# A minibinder against endoribonuclease YbeY

The target is endoribonuclease YbeY from Alphaproteobacteria.

Target sequence: MSATIDIDIQDRLWLAQLRTARAICRRAAQAALHEAPRRPKTAAVLVIALAGDAAVRALNRDFRHKDKPTNVLSFPADARATLPGQPRFLGDIVLARQTVAREARAQRKRFADHLTHLVVHGTLHLLDYDHEVEAQAQRMEALEVRILAGLGVADPYA

Starting binder: MDLSFEEFIELNKKILELIRKSKKDSKEYKKLVKEFKKLYEYAKKYEPFPNKLQFEMNLEYFLKQ

Here is the predicted structure of the unmutated complex.
């Protein structure tokens, strides 16, 4: 399975706050794509946008109709929009730097570990995993914990 | 931007479906590819917009044909 993880630095302060942010995002997304049962069987592409709170809130408002802050948004692509001979575009994951940093401090987590968790979480959403119903949430969270353990990240739900 | 993400994706899907139904290199096909390009150029001015990379990949595919 070949996957291209395109990192779009929209908020330059991401790299000032975490020099290895690109590598962390690639490693997290690749691990999720490797371990997930719903992983694509063909070459795939996804985008991770390292953004700020204002941009994420605007996207949440304009494209999700929820005018409130959030740490991460996932925008899955329609599989039917993939054309013959093209890699499957999975979608976009957009992260809000200030919120992610604030959450890491509040939860006494390393910024890198919290970022890793949110990228795994967002990647699973692009693969149509969901946590709106308790049974679905338990399955998604169990998969997240297993993936994170392989990355050396402690269980975020403990 | 006047379109929600869902409306934008639906419009993109409709144009792609019409392209698939048209005969390649026909008048209709060429007209639909132009409409798809207009949709991309419209969305491009609102950077970033969701799924931009897929639009670019699809446009490149149509222009290489």

Every structure here is a prediction, and every binding outcome is inferred from those structures rather than measured.

## Helix 3 and the binder's N-terminus

Step 1 is p.Asn58Asp, in helix 3 of the binder, where the asparagine hydrogen-bonds to the backbone of target Ala81 and rests against target Leu83. The mutation is predicted to impair binding, so the starting design remains the template, the best design so far. Aspartate still meets Leu83 but loses the hydrogen bond, probably because a carboxylate cannot donate to a backbone carbonyl as an amide can. Binder Leu16, Arg20 and Asn51 also lose contacts with target Ala81, Arg80 and Ala77, respectively.

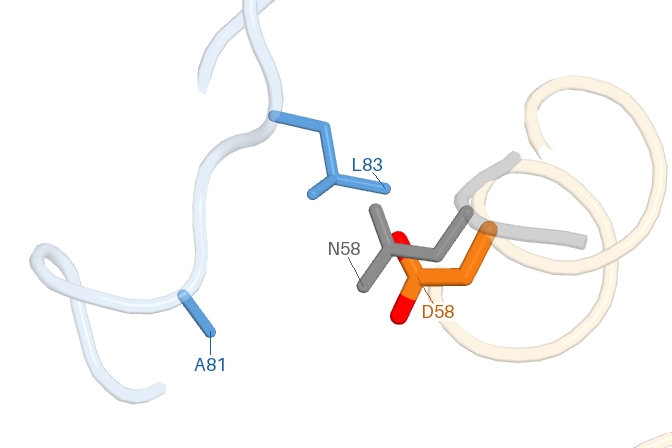
The site of p.Asn58Asp, with the old side chain in gray, the new one in orange, and target Ala81 and Leu83 in blue. Throughout, dashed lines are the polar contacts of just the one model drawn; the text counts only contacts that most of the models share.

Step 2, p.Leu3Ile, alters a residue in the binder's N-terminal loop that has no consistent contact with the target. The swap is predicted to be tolerated, ranking about level with the template, which stays as it is. Isoleucine finds no partner either, so moving a methyl branch here seems to matter little.

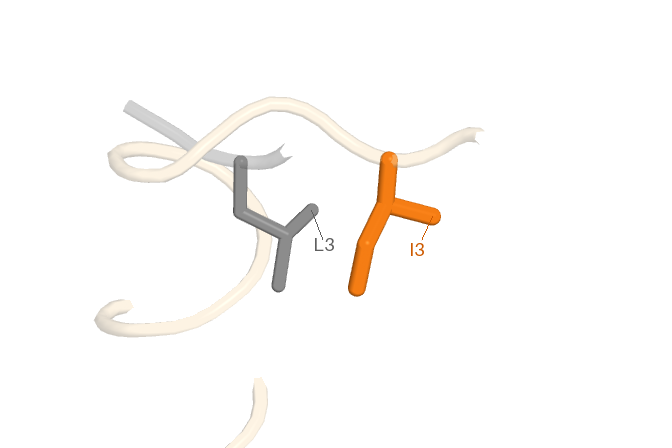
The site of p.Leu3Ile, with the old binder laid onto the new pose and no target residue near enough to draw.

In step 3, p.Leu53His replaces a helix 3 leucine that lies against target Val47 and Phe89. Computed binding goes up, and His53 is carried forward in the new template. Histidine keeps both partners, and binder Met57 now reaches target Phe89 as well. A flat, partly polar ring may suit this hydrophobic patch by letting the next helical turn settle closer.

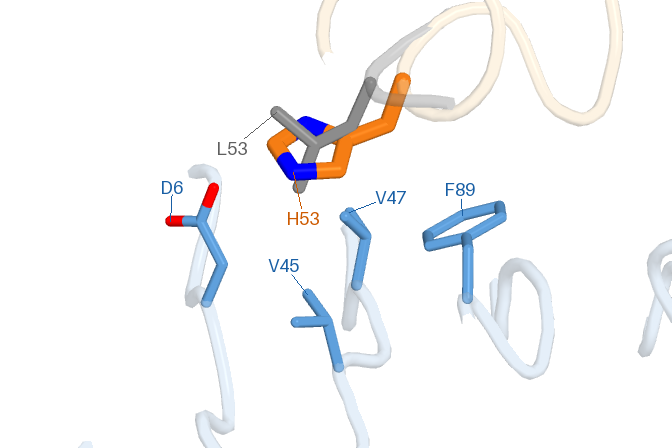
The mutation p.Leu53His beside target Asp6, Val45, Val47 and Phe89.

Step 4 moves two turns along the helix to p.Tyr61Ser, where the tyrosine leans on target Leu83 and Gln86. This variant ranks far lower and is dropped. Serine hydrogen-bonds to Gln86 but no longer touches Leu83, and binder Phe49 loses its contact with target Phe63. A small polar group apparently cannot make up for the surface that the aromatic ring covers.

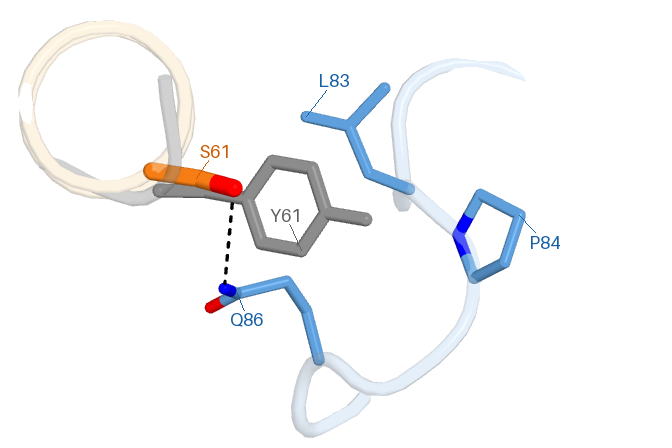
The mutation p.Tyr61Ser with target Leu83, Pro84 and Gln86.

## The loop before helix 3

Step 5 is p.Phe49Ile, at a binder loop residue whose ring meets target Phe63 in the template. It is predicted to be very damaging and is not kept. Isoleucine leaves Phe63 and only grazes target Asp92, while new contacts from binder Pro48 and Pro50 to target Leu59 fail to compensate. The position likely needs the reach and flat face of a ring, beyond simple hydrophobicity.

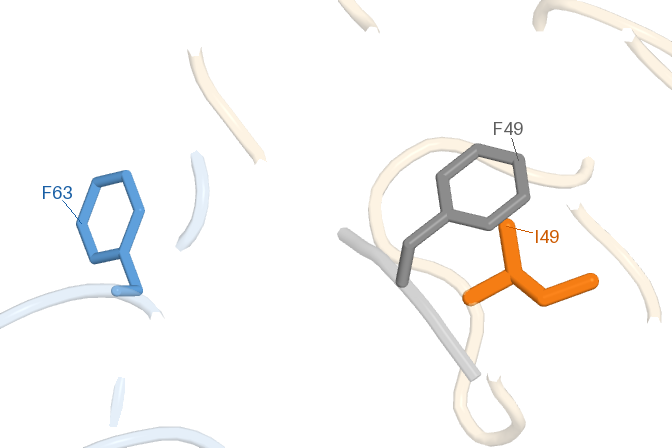
The mutation p.Phe49Ile next to target Phe63.

Step 6, p.Glu47Met, changes a glutamate in the same loop that makes no lasting contact with the target. Computed binding goes down sharply, and Glu47 stays. Methionine does not engage the target either, so the contacts do not explain the result. An effect on the loop's shape or the binder's charge is possible.

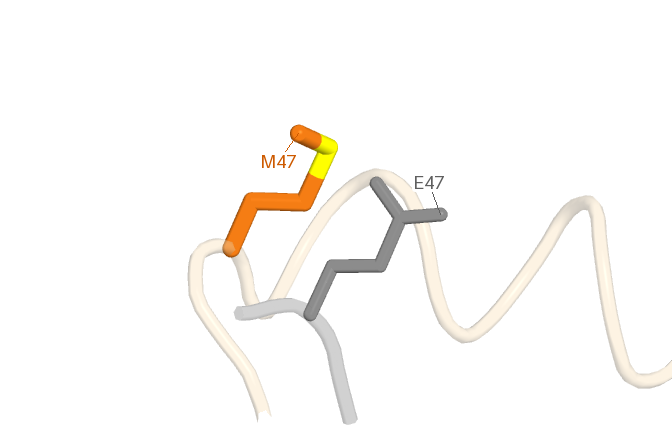
The site of p.Glu47Met, with no target residue close enough to draw.

## Facing the target from Phe75 to Asp92

Step 7 returns to binder Asn58, with its hydrogen bond to the target Ala81 backbone and its contact with target Leu83, for p.Asn58Gln. The variant ranks lower, leaving the template unchanged. Glutamine preserves both interactions, and contacts appear between binder Met57 and target Gln86 and between binder Tyr61 and target Pro84. Nothing in that pattern accounts for the decline, though the longer side chain may have to strain to make the same bond.

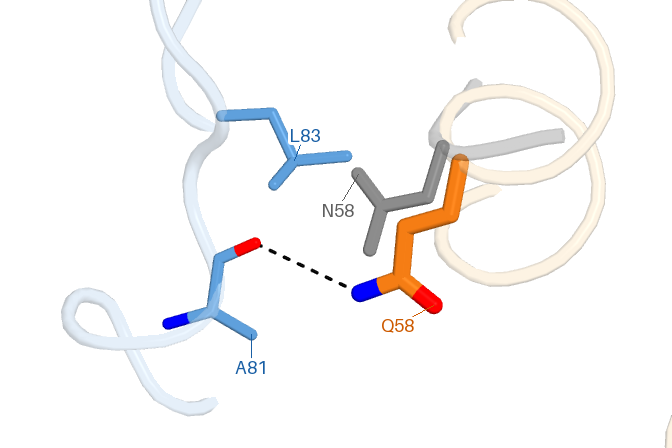
The mutation p.Asn58Gln with target Ala81 and Leu83.

Step 8 is p.Asn51Tyr. This binder loop asparagine nestles against target Ala77 and Phe89, while its backbone hydrogen-bonds to target Asp92. The mutation is predicted to impair binding and is set aside. Tyrosine keeps the Asp92 bond, lies along target Phe75, Pro76 and Ala77, and bonds to the Pro76 backbone, but gives up Phe89. Binder Pro48 and Pro50 gain contacts, whereas binder Leu16 and Gln54 come away from target Ala81, and binder Phe49 from target Phe63. The bulky ring seems to shift the binder at the expense of its existing fit.

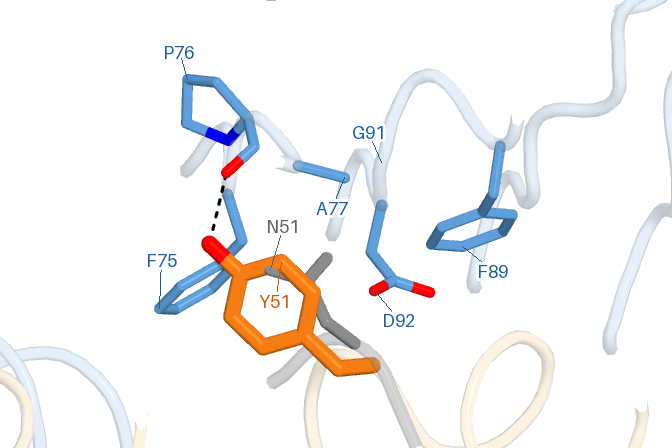
The mutation p.Asn51Tyr among target Phe75, Pro76, Ala77, Phe89, Gly91 and Asp92.

In step 9, p.Phe62Trp enlarges a ring near the end of helix 3 that sits against target Leu83. The result ranks far below the template, which keeps Phe62. The variant cannot be placed reliably on the target, so there are no new contacts to interpret. One possibility is that the indole is too large for the space beside Leu83.

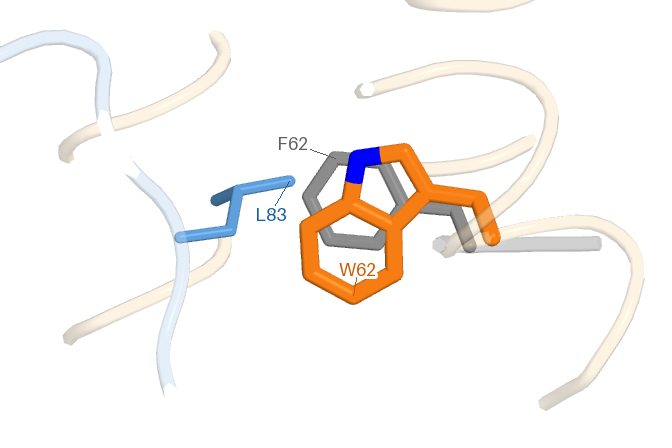
The mutation p.Phe62Trp beside target Leu83.

Step 10, p.Gln54Asn, shortens a helix 3 side chain that touches target Ala81 and Phe89. Computed binding goes down steeply, and the glutamine is retained. Asparagine still meets Phe89 and now hydrogen-bonds to the Ala81 backbone, and binder Arg20 picks up target Pro84. The extra methylene of glutamine may fill space that a hydrogen bond cannot, although the contacts hardly explain so large a loss.

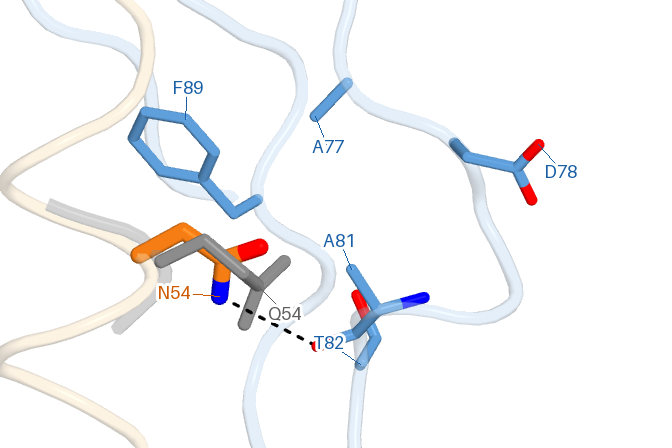
The mutation p.Gln54Asn with target Ala77, Asp78, Ala81, Thr82 and Phe89.

Step 11 is p.Asn51Gln, again at the asparagine that lies against target Ala77 and Phe89 and bonds through its backbone to target Asp92. It is predicted to be strongly damaging, so Asn51 stays. Glutamine holds on to Ala77 and Asp92 and bonds to the backbone of target Pro76, but loses Phe89, and binder Phe49 parts from target Phe63. Tyrosine shares those losses, which suggests that this site favors a short side chain, even when the longer one offers the same amide.

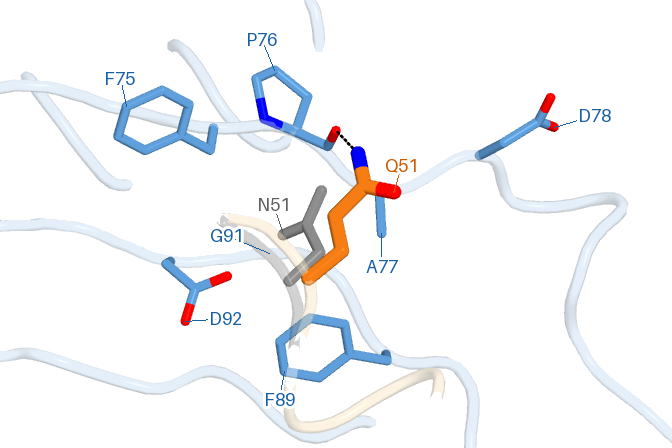
The mutation p.Asn51Gln amid target residues including Pro76, Ala77, Phe89 and Asp92.

Step 12, p.Asn58Tyr, puts a ring where the binder's asparagine bonds to the target Ala81 backbone and touches target Leu83. This variant ranks much lower and is discarded. No trustworthy pose emerges, so crowding against the target is only a plausible guess. With aspartate and glutamine also falling short, the position appears to need both the length and the neutral amide of asparagine.

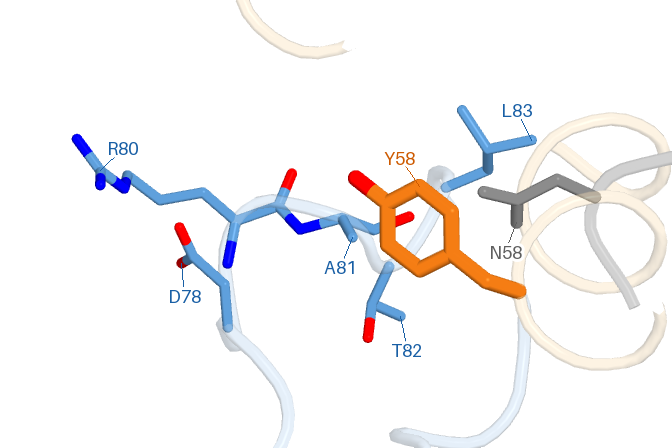
The p.Asn58Tyr variant laid onto the earlier design's pose, with target Asp78, Arg80, Ala81, Thr82 and Leu83.

## Helix 1 and the interface loop

Step 13 is p.Lys13Ile, in helix 1, where the binder's lysine sits close to another positive charge, target Arg80. The mutation is predicted to improve binding greatly, and Ile13 joins His53 in the template. Isoleucine fits against target Asp78, Arg80 and Ala81. Binder Glu17 now forms a salt bridge with Arg80, and binder Asn51 gains a hydrogen bond to the backbone of target Asp92. The benefit probably comes from replacing repulsion with close packing, which also lets the arginine pair with an acid.

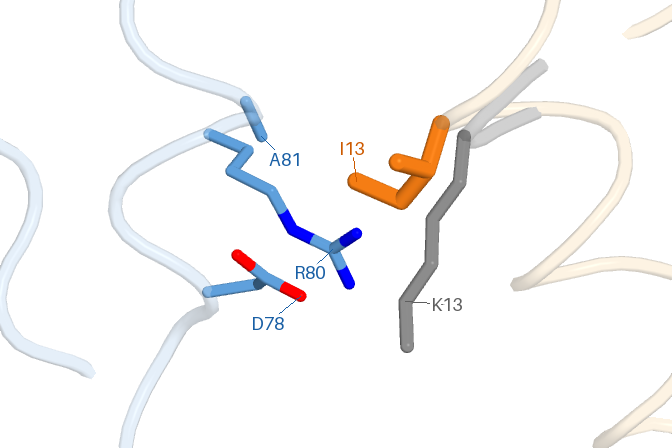
The mutation p.Lys13Ile with target Asp78, Arg80 and Ala81.

Step 14 applies p.Phe49Ile to this new template, in which the phenylalanine still contacts target Phe63. Computed binding again goes down by a wide margin, and Phe49 remains. Isoleucine has no stable partner. Binder Asn51 loses its packing with target Phe75 and its bonds to the backbones of target Pro76 and Asp92, bonding to the Asp92 side chain instead. A new salt bridge from binder Glu10 to target Arg80 does not rescue the variant, consistent with the ring being needed in either background.

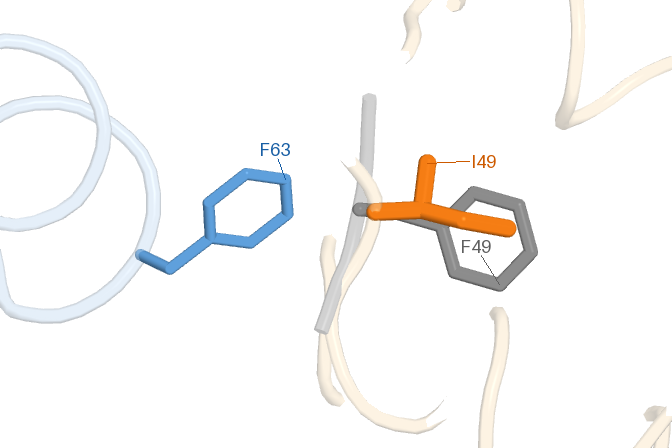
The mutation p.Phe49Ile shown with target Phe63.

Step 15 likewise repeats p.Glu47Met, at a glutamate still without a regular target partner. Once more the variant ranks far lower and is not carried forward. Methionine stays out of contact, while binder Asn51 rearranges just as in step 14. That hints at an indirect effect through the loop, but step 6 shows no such rearrangement, so the cause remains uncertain.

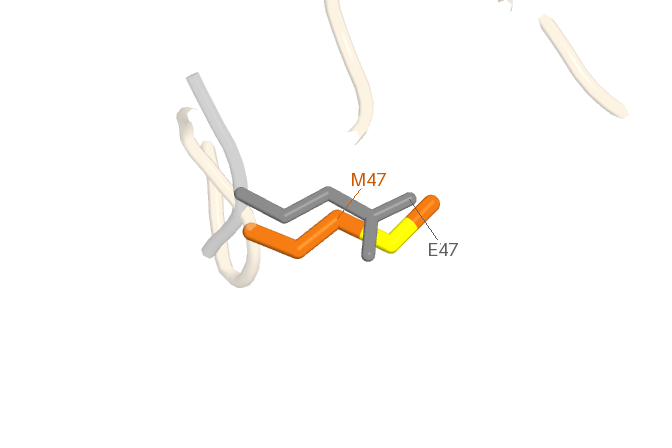
The mutation p.Glu47Met, with no target residue within drawing range.

In step 16, p.Phe5Val replaces a ring early in helix 1 that also rests on target Phe63. It is predicted to impair binding severely, and the template keeps Phe5. Valine still reaches Phe63, but binder Asn51 loses its packing with target Phe75 and its bonds to the target Pro76 and Asp92 backbones. The smaller side chain probably buries less of Phe63, so a contact can survive while contributing much less.

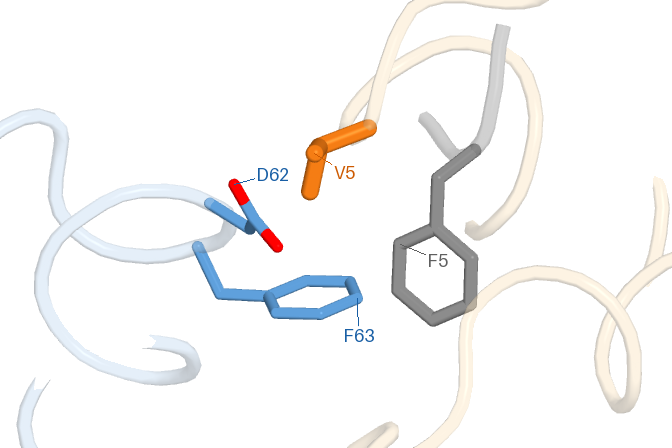
The mutation p.Phe5Val near target Asp62 and Phe63.

Step 17, p.Glu17Tyr, concerns the helix 1 glutamate that pairs with target Arg80. The variant ranks lower, so Glu17 stays. Tyrosine makes no persistent contact, binder Arg20 loses its hydrogen bonds to the target backbone, and binder Asn51 no longer lies against target Phe75. Binder Tyr46, Pro48 and Pro50 gain contacts elsewhere without offsetting this. The salt bridge likely supplies attraction and helps hold the neighboring Arg20 in register.

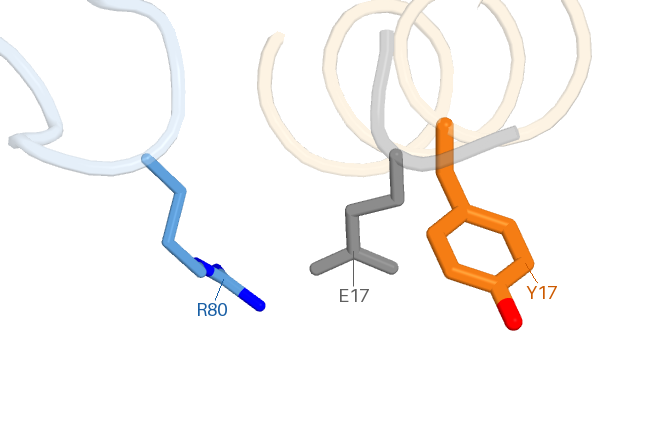
The mutation p.Glu17Tyr beside target Arg80.

Step 18 is p.Arg20Ala, at the helix 1 arginine that hydrogen-bonds to the backbones of target Arg80 and Thr82. The mutation is predicted to be damaging and is not adopted. Alanine makes no dependable contact, and binder Asn51 suffers the same losses as in step 16, although the binder's N-terminus gains contacts with target Phe63 and His65. The simplest reading is that this position needs a long hydrogen-bond donor to span the gap.

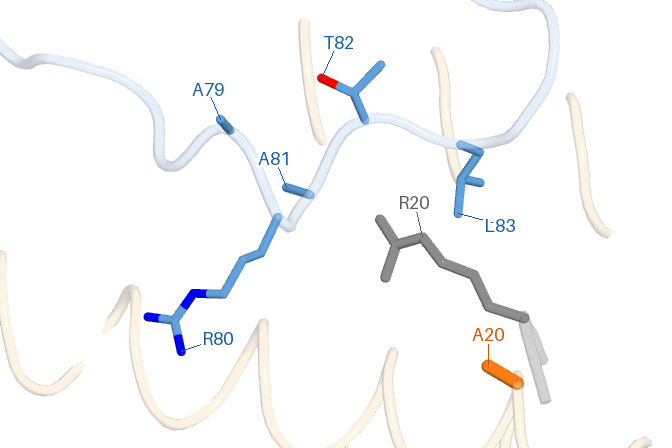
The mutation p.Arg20Ala with target Ala79, Arg80, Ala81, Thr82 and Leu83.

## The whole interface

The best design carries p.Lys13Ile and p.Leu53His. It ranks far higher than the start, and its interface is predicted with confidence.

Final binder: MDLSFEEFIELNIKILELIRKSKKDSKEYKKLVKEFKKLYEYAKKYEPFPNKHQFEMNLEYFLKQ

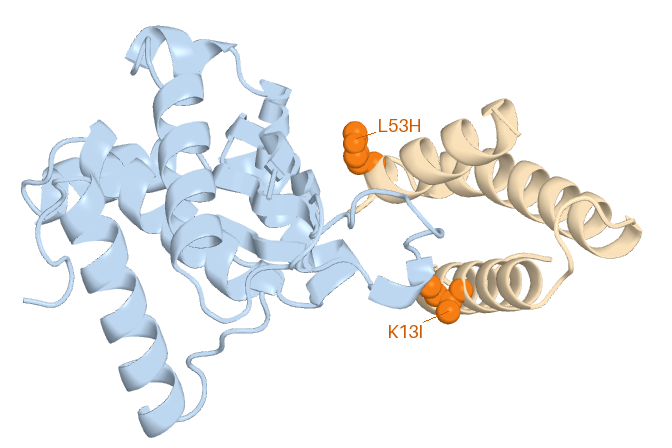
The final complex, with the target in pale blue, the binder in pale orange, and binder Ile13 and His53 as orange spheres.

Around target Arg80 and Ala81, the predictions favor hydrophobic packing from binder Ile13, an acid at position 17 to pair with the arginine, and a long donor at position 20 to reach the target backbone. At target Phe63 they favor aromatic rings at binder positions 5 and 49, where smaller branched side chains are poor substitutes.

Along the target stretch from Phe75 to Asp92, the modelled fit depends on side-chain length. Binder Asn51, Gln54 and Asn58 each rank above the amide that differs by a single methylene. Histidine is preferred to leucine at binder position 53, against target Val47 and Phe89, and binder Tyr61 and Phe62 supply the rings that cover target Leu83.

The predictions argue against a positive charge at binder position 13, extra bulk at 51, 58 or 62, an acid at 58 and a small polar residue at 61. They also favor Glu47 over methionine, though it has no steady hold on the target. An added hydrogen bond is no assurance of better computed binding here, especially when it comes at the cost of existing packing.